The binder covers a surface of a bacterial MaoC-like domain-containing protein where a strand runs alongside a group of helices and loops. The strand offers backbone hydrogen-bonding groups and several basic side chains, while the neighbouring surface mixes nonpolar and polar residues. All structures and effects on binding described here come from computer modelling, with nothing measured in the laboratory.

The target sequence is: MKKRVSELKPGDEFPALKKEPVTRVQIARYAGASGDFNPLHLDDAAGIALGTGGVIAHGMLIMGFAGQAVTSWIPKKALKKFGVRFVGMTRPGESITVEGKITEVKVQGEEYSITAKITAKGQNQNLKIKGSFAALLPPDYELILKD

The starting design, a 73-residue minibinder, is: DPVDIRFDADDINVDVTFEFPDDDEGNAHLYVRRENPDTGNTRDFRIIIPDFDDDDDDFALFFRLLADILRRL

Computed backbone of the complex, before any changes:
């Protein structure tokens, strides 16, 4: 459902971003792109030795899903702050859903400052990331919210 | 500096915050906080990222820069 920024209120939700299951190929591609070749992300034996039960995805890959969601909700030029805390591990085969809910709306000059919380959760609702963003938008700008 | 793989595997809480300044000079700030799970002590790191506000900026570039920074820490 479309809303003007001036009509937003705390509790309004953005459309969820639902990702396909994380794959080992996806993790390996991220390792190459990021340069983070920690064996924990590539080798099941390393994960077992460290108590994870196998390979885990980089936290930064999951933050990438959160960033993808945020830029699908608001224009990237409007973004003023984006932060996350990594709180859970993601294993190959997990399907991540990113959700966002507005927590604060303030008038700031001729614009609106909005703050929202972000979560990234696996298919069992286990939390991987909690975070937030803040954006500054004109009152007449239209956003798409969850129906 | 070889990263202690055990600490990476032990779900150490890491906070990452990215802030854009309001001015047109385009400097962004990246803050990374790592909490030591044994002591509760924190290490904070701040990086200035110039010229991060152009029209072609996207989160793929952001995540490549952040990953490179974190790999060095």
């Amino acid at each position: 459902m479309k809303k003007r920024v001036s009509e937003l209120k705390p509790g309004d939700e953005f459309p969820a971003l639902k990702k396909e299951p994380v794959t080992r190929v996806q993790i390996a591609r991220y390792a190459g792109a990021s340069g983070d070749f920690n064996p924990l992300h590539l080798d099941d034996a390393a994960g077992i030795a460290l108590g994870t039960g196998g390979v885990i995805a980089h936290g930064m890959l999951i933050m990438g899903f959160a960033g993808q969601a945020v830029t699908s909700w608001i224009p990237k030029k409007a973004l003023k702050k984006f932060g996350v805390r990594f709180v859970g591990m993601t294993r190959p085969g997990e399907s991540i859903t990113v959700e966002g809910k507005i927590t604060e709306v303030k008038v700031q000059g001729e614009e609106y400052s909005i703050t929202a919380k972000i979560t990234a959760k696996g298919q069992n609702q286990n939390l991987k990331i909690k975070g937030s963003f803040a954006a500054l938008l004109p009152p007449d700008y239209e956003l798409i919210l969850k129906d | 500096d070889p990263v202690d793989i055990r600490f990476d595997a032990d779900d150490i809480n890491v906070d990452v915050t990215f802030e854009f300044p309001d001015d047109d000079e385009g400097n962004a700030h990246l803050y990374v906080r790592r909490e030591n799970p044994d002591t509760g002590n924190t290490r904070d790191f701040r990086i200035i990222i110039p010229d991060f506000d152009d029209d072609d900026d996207d989160f793929a570039l952001f995540f490549r820069l952040l990953a490179d920074i974190l790999r060095r820490l």

The target's strand spans K80 to F86, with K76 and K77 before it and a loop carrying M89 after it. The nearby helices include Y30 and M60. The starting design has no reliably modelled position on this surface. It serves as the current lead until a mutant scores above it, and every swap is made in the binder.

The first mutant combines V16A, in the binder's first strand, with F62L, in its helix, and predicted affinity is about the same. Both swaps trim a nonpolar side chain. Neither design docks with confidence, so there are no contacts to compare.

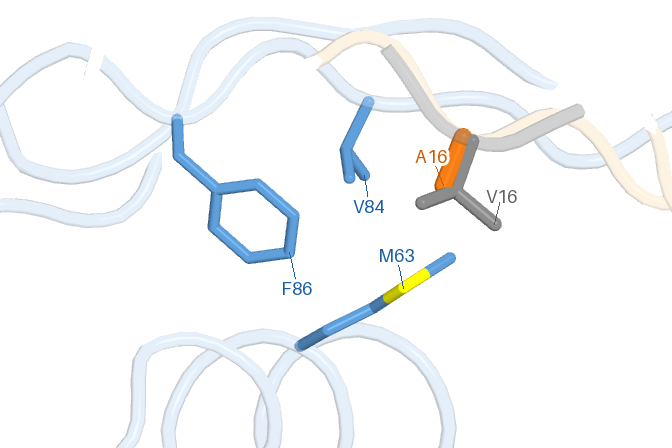
V16A near target M63, V84 and F86, with the old side chain gray, the new one orange and target residues blue. Each close-up shows one of several predicted models, with close polar atoms joined by dashes; the text goes by what most predictions agree on, which may be fewer bonds.

V14G with F20H is expected to hurt. Glycine makes the first strand more flexible, and histidine puts a polar ring in the following loop. Either could be costly, but the pose remains too uncertain to tell.

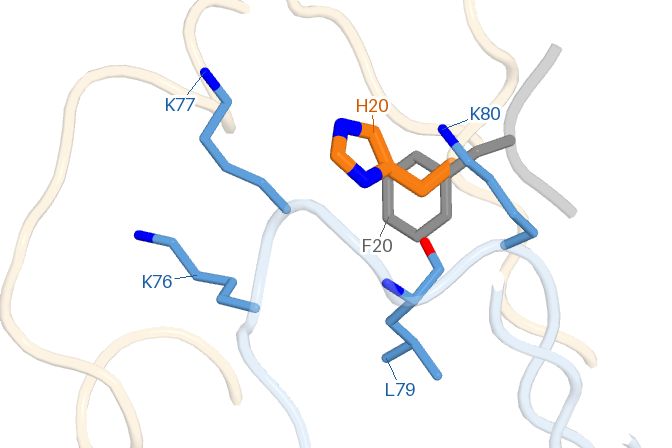
F20H with target K76, K77, L79 and K80.

Pairing the loop swaps D8S and F20M also scores below the current lead. Methionine keeps position 20 nonpolar but gives up the flat ring, while serine removes a charge. No dependable contacts explain the decline.

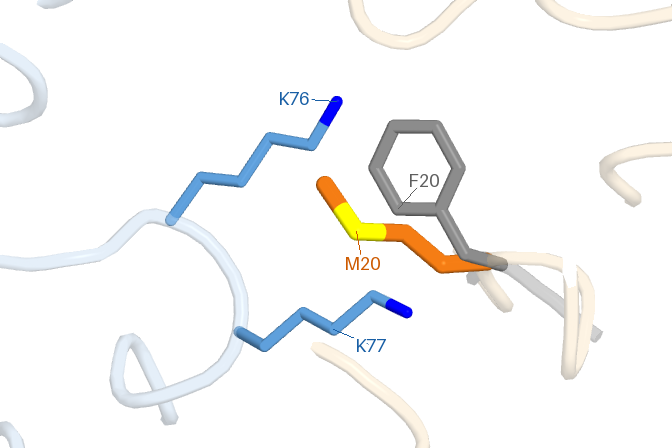
F20M near target K76 and K77, with the old binder overlaid on the new pose.

For F18H, D55G and D68N together, predicted affinity is lower. A strand residue becomes more polar, and a loop and the helix each lose an acid. With docking still unresolved, the cost cannot be assigned.

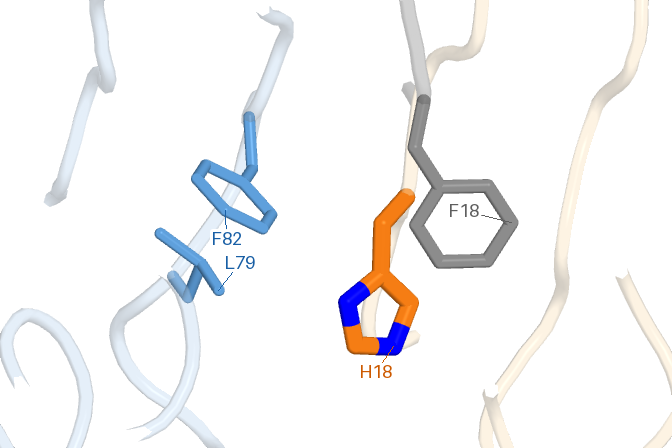
F18H beside target L79 and F82.

F18L with F20H is predicted to weaken binding, again without a trustworthy pose. Every mutant so far that replaces F20 has lost ground. This suggests that the phenylalanine is useful, although it has never been changed alone.

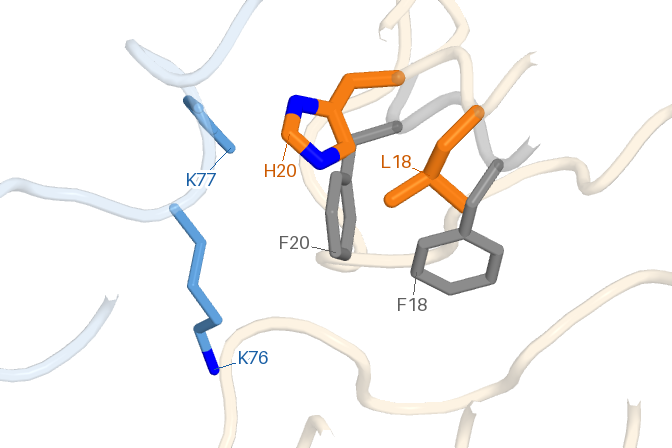
F20H and F18L near target K76 and K77, with the old binder overlaid on the new pose.

E19F in the strand and L70V in the helix leave predicted affinity essentially unchanged. Trading an acid for a ring and shortening a leucine does not settle the binder onto the target, and the starting design remains the current lead.

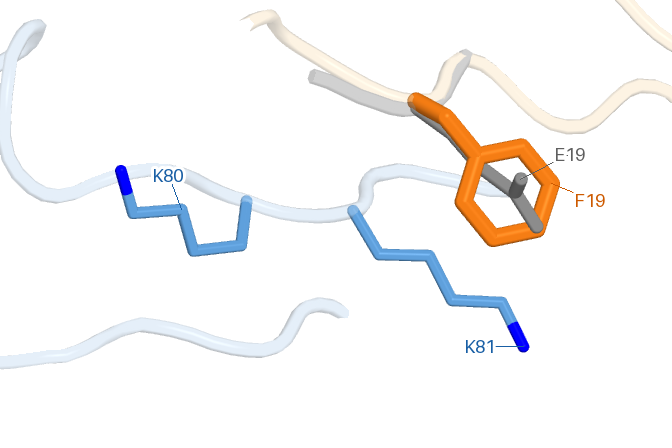
E19F next to target K80 and K81.

The loop swaps D11G and D54Y are expected to enhance affinity. A credible pose now appears, with binder Y54 resting against target K76 and K77, while G11 makes no lasting contact. A tyrosine ring can lie along the hydrocarbon stems of lysines, which makes Y54 an attractive explanation, though glycine may contribute by freeing its loop. Both swaps are carried forward.

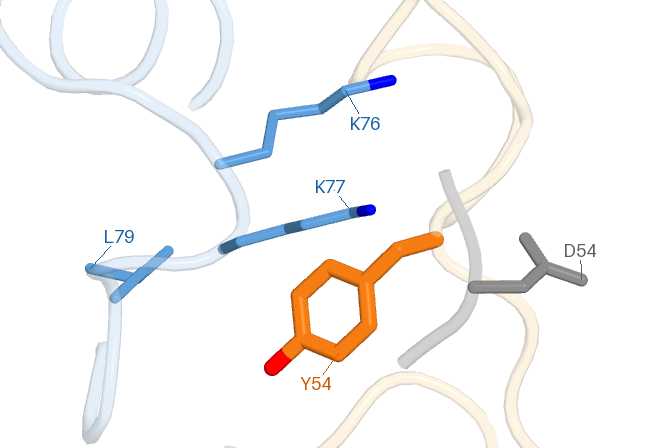
D54Y with target K76, K77 and L79.

F62A, alone in the helix, scores above the current lead and replaces it. Neither side chain holds a steady contact with the target, but the binder shifts. Binder P21 gains a backbone hydrogen bond to target K80, Y54 bonds to the backbone of target L79, and D56 trades its backbone bond to target K76 for a salt bridge. Binder T17 leaves target G83, and the salt bridge from binder D24 to target K77 breaks.

The benefit seems indirect, perhaps because less bulk lets the binder settle differently. The earlier F62L was a smaller reduction, made alongside another swap in a design with no settled pose.

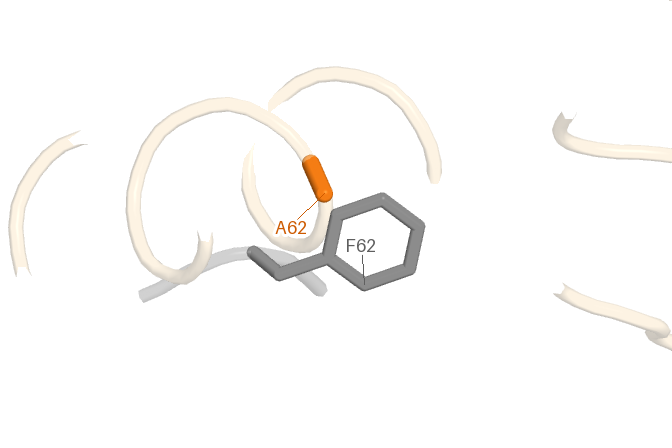
F62A, with the old binder overlaid on the new pose and no target residue near enough to draw.

F18D with R71N is expected to reduce affinity sharply, and the pose becomes unreliable. In the current lead, binder F18 touches target M63 and pairs its backbone with F82, while binder R71 bonds to the backbone of target S34 and lies against D36. Aspartate is a poor strand former and brings charge to a nonpolar contact, and asparagine lacks arginine's reach. Either could account for the loss.

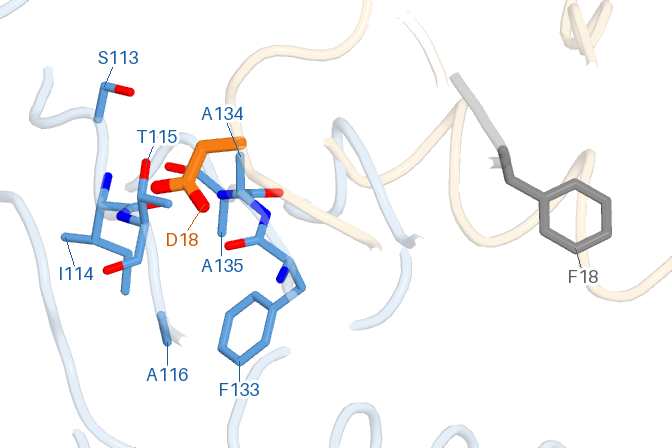
F18D overlaid on the earlier design's pose, with target residues including I114, A116 and F133.

Predicted affinity is also far lower for the loop swaps R6Y and P21K, which leave no convincing pose. Binder R6 had only grazed target V87 and M89, whereas P21 had a backbone hydrogen bond to target K80. Lysine removes proline's rigidity and adds positive charge near a basic surface, a plausible cost that cannot be separated from that of R6Y.

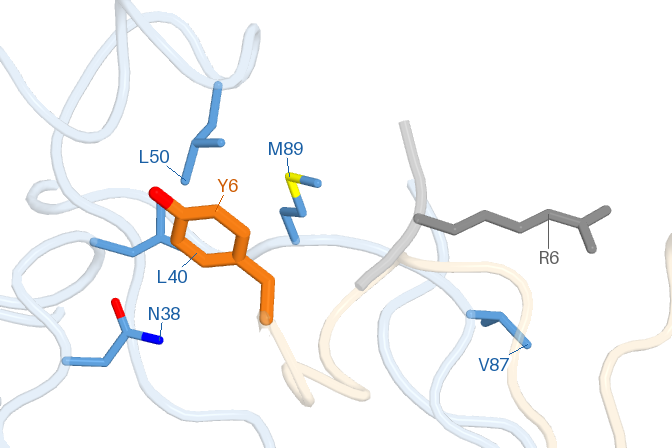
R6Y overlaid on the earlier design's pose, near target L40, L50, V87 and M89.

V16I with P21G scores far below the current lead, and docking is again uncertain. Binder V16 had nestled against target M63 and V84 while pairing with the V84 backbone. Isoleucine adds just one carbon, whereas glycine greatly loosens a loop. Since both replacements of P21 accompany large losses, the proline may hold a useful loop shape.

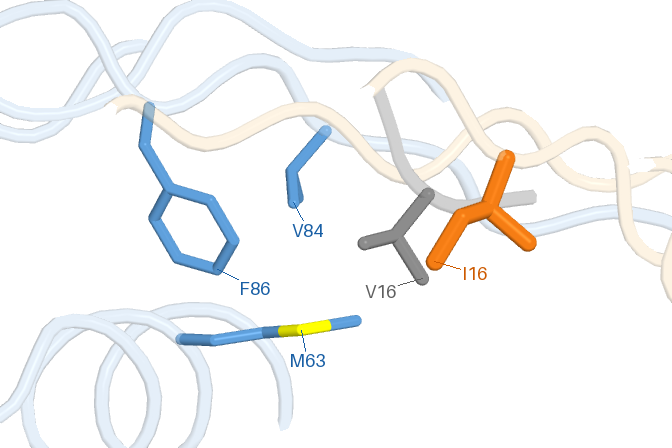
V16I overlaid on the earlier design's pose, with target M63, V84 and F86.

Two more loop swaps, F7Y and D10S, are predicted to strengthen binding. Position 7 loses its faint touch on target M89, and S10 settles against that methionine, where the aspartate had no steady contact. A small neutral residue probably suits this nonpolar neighbour better than an acid. Nearby, binder I12 reaches target G88, and N13 hydrogen-bonds to target R85 and pairs with the F86 backbone, although binder L70 loses F86. The two swaps join the current lead, with the credit shared.

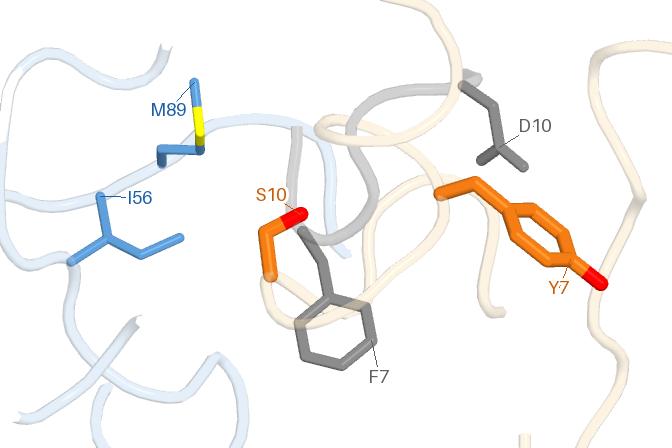
D10S and F7Y near target I56 and M89, with the old binder overlaid on the new pose.

The combination of I12L, N13G and Y54P is expected to hurt badly. Position 12 slides from target G88 and M89 to V87 and G88. G13 keeps the backbone pairing with F86 but loses the bond to R85. P54 touches only K76, giving up tyrosine's packing on K77 and L79 and its bond to the L79 backbone.

Binder F20 and P21 also lose contacts along target K80 to F82. New contacts from binder T17 to target G83 and binder D22 to target K80 apparently cannot offset damage at both ends of the strand.

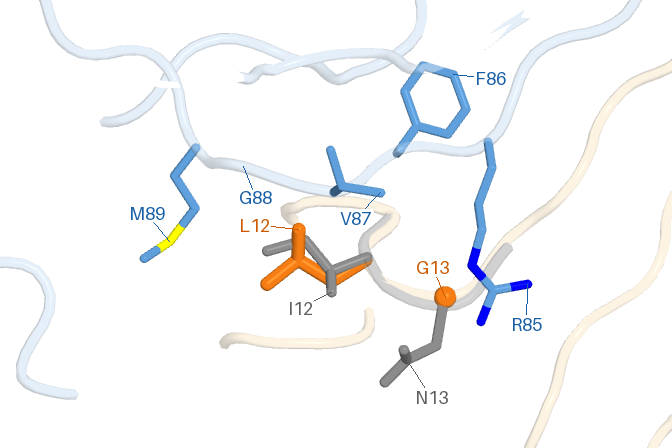
I12L and N13G along target R85, F86, V87, G88 and M89.

I5L alone makes no appreciable difference to predicted affinity. The isoleucine sits against target L50, which the leucine merely brushes. This loop contact seems to contribute little, and I5 stays.

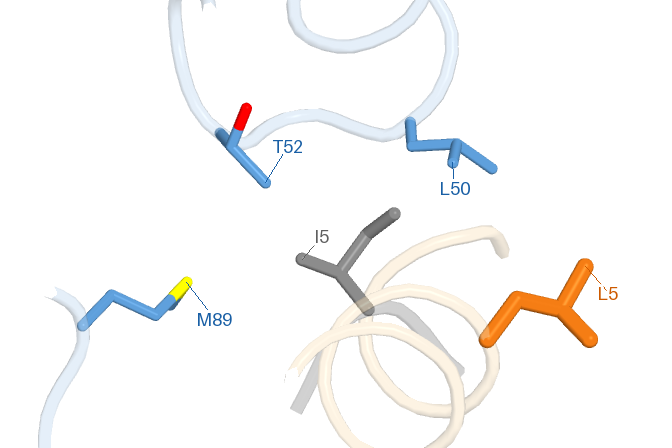
I5L near target L50, T52 and M89.

Three helix swaps, F59I, F63A and L66H, are together expected to help. The pose shifts, and position 59 moves from target K76 to a pocket lined by Y30, L61, G64, F65 and Q68. Position 63 leaves target M60 to sit against Y30, A33 and S34. Where L66 touched target M60 and M63, H66 hydrogen-bonds to Y30 and D36 and also fits against S34, H58 and M60.

Removing two bulky rings plausibly lets the helix seat more closely, while histidine suits a site needing both packing and polar bonds. Binder V16 gains target M60 and F86, and T17 regains G83, as the contacts of binder I5 with L50, I12 with G88 and the N13 side chain with R85 disappear. All three swaps are carried forward, and none can be credited alone.

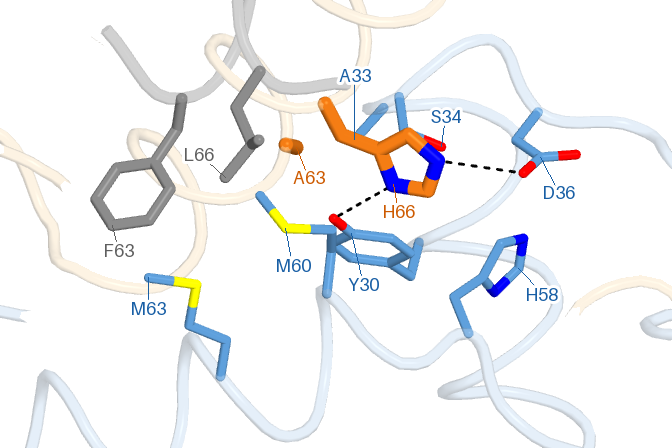
L66H and F63A among target Y30, A33, S34, D36, H58, M60 and M63.

R6I with F18L scores about level with the current lead. Position 6 exchanges a glancing contact with target M89 for packing on L50, and L18 preserves the backbone pairing with F82, so the ring appears dispensable in this pose. Binder A9 and I12 gain loop contacts, while F20, D24 and Y54 lose contacts with target lysines. Neither swap is kept.

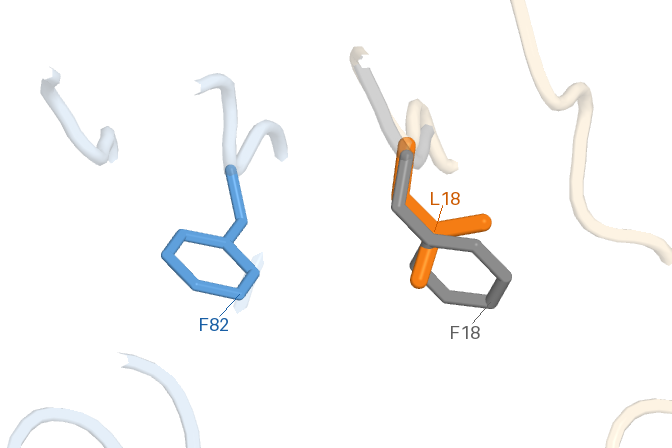
F18L beside target F82.

With D15S and V16I in the strand, predicted affinity again holds steady. Serine gives up the salt bridge to target R85 and only skims V84 and R85. I16 keeps valine's packing on target M60, M63 and F86 and its backbone pairing with V84. New contacts from binder R6 to target L50 and E19 to K81 may compensate for the lost bridge. The tolerance of isoleucine here points toward P21G in the earlier loss, although the pose has since changed. The current lead stands.

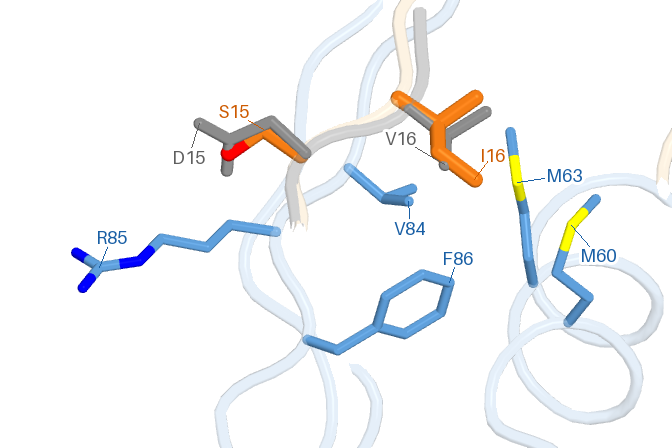
V16I and D15S with target M60, M63, V84, R85 and F86.

I5E with I59L is predicted to weaken binding. Glutamate loses a marginal contact with target F86 and V87. L59 retains target G64, F65 and Q68 but no longer reaches Y30 or L61, suggesting that isoleucine's branching fits the pocket better, though the added charge may also matter. Binder I12 gains contacts along the target loop, while F20 loses target K81 and D24 its salt bridge to K77. These swaps are dropped.

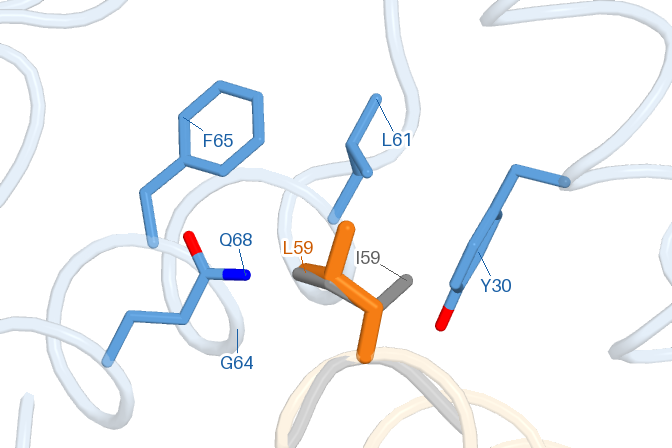
I59L among target Y30, L61, G64, F65 and Q68.

The best design overall carries F7Y, D10S, D11G, D54Y, F59I, F62A, F63A and L66H. It scores far above the start and has a confidently modelled interface.

Its sequence is: DPVDIRYDASGINVDVTFEFPDDDEGNAHLYVRRENPDTGNTRDFRIIIPDFDYDDDDIALAARLHADILRRL

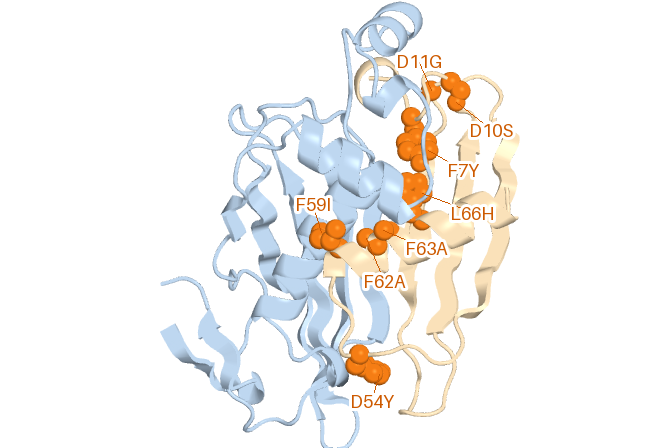
The final complex, with the target pale blue, the binder pale orange and side chains that differ from the start as orange spheres.

The predictions favor a binder that extends the target's sheet, with the backbones of binder V14, V16, F18 and F20 pairing with target F86, V84, F82 and K80. Position 16 suits a branched nonpolar side chain against target M60, M63 and F86, and position 18 accepts phenylalanine or leucine. Binder F20 and Y54 lay aromatic rings along the lysine-rich end of the strand. Acids at binder 15 and 35 meet target R85, and those at 24 and 58 meet K77 and K76, although the bridge from 15 appears expendable.

On the helix, the predictions favor isoleucine at 59 for the pocket by target Y30 and L61, alanines at 62 and 63 for a close approach, and histidine at 66 to bond with target Y30 and D36. They argue against bulky rings on this helix face. More tentatively, because the swaps came in combinations, they also discourage replacing F20 or P21, putting glycine or an acid in place of the strand's nonpolar residues, and placing proline at 54.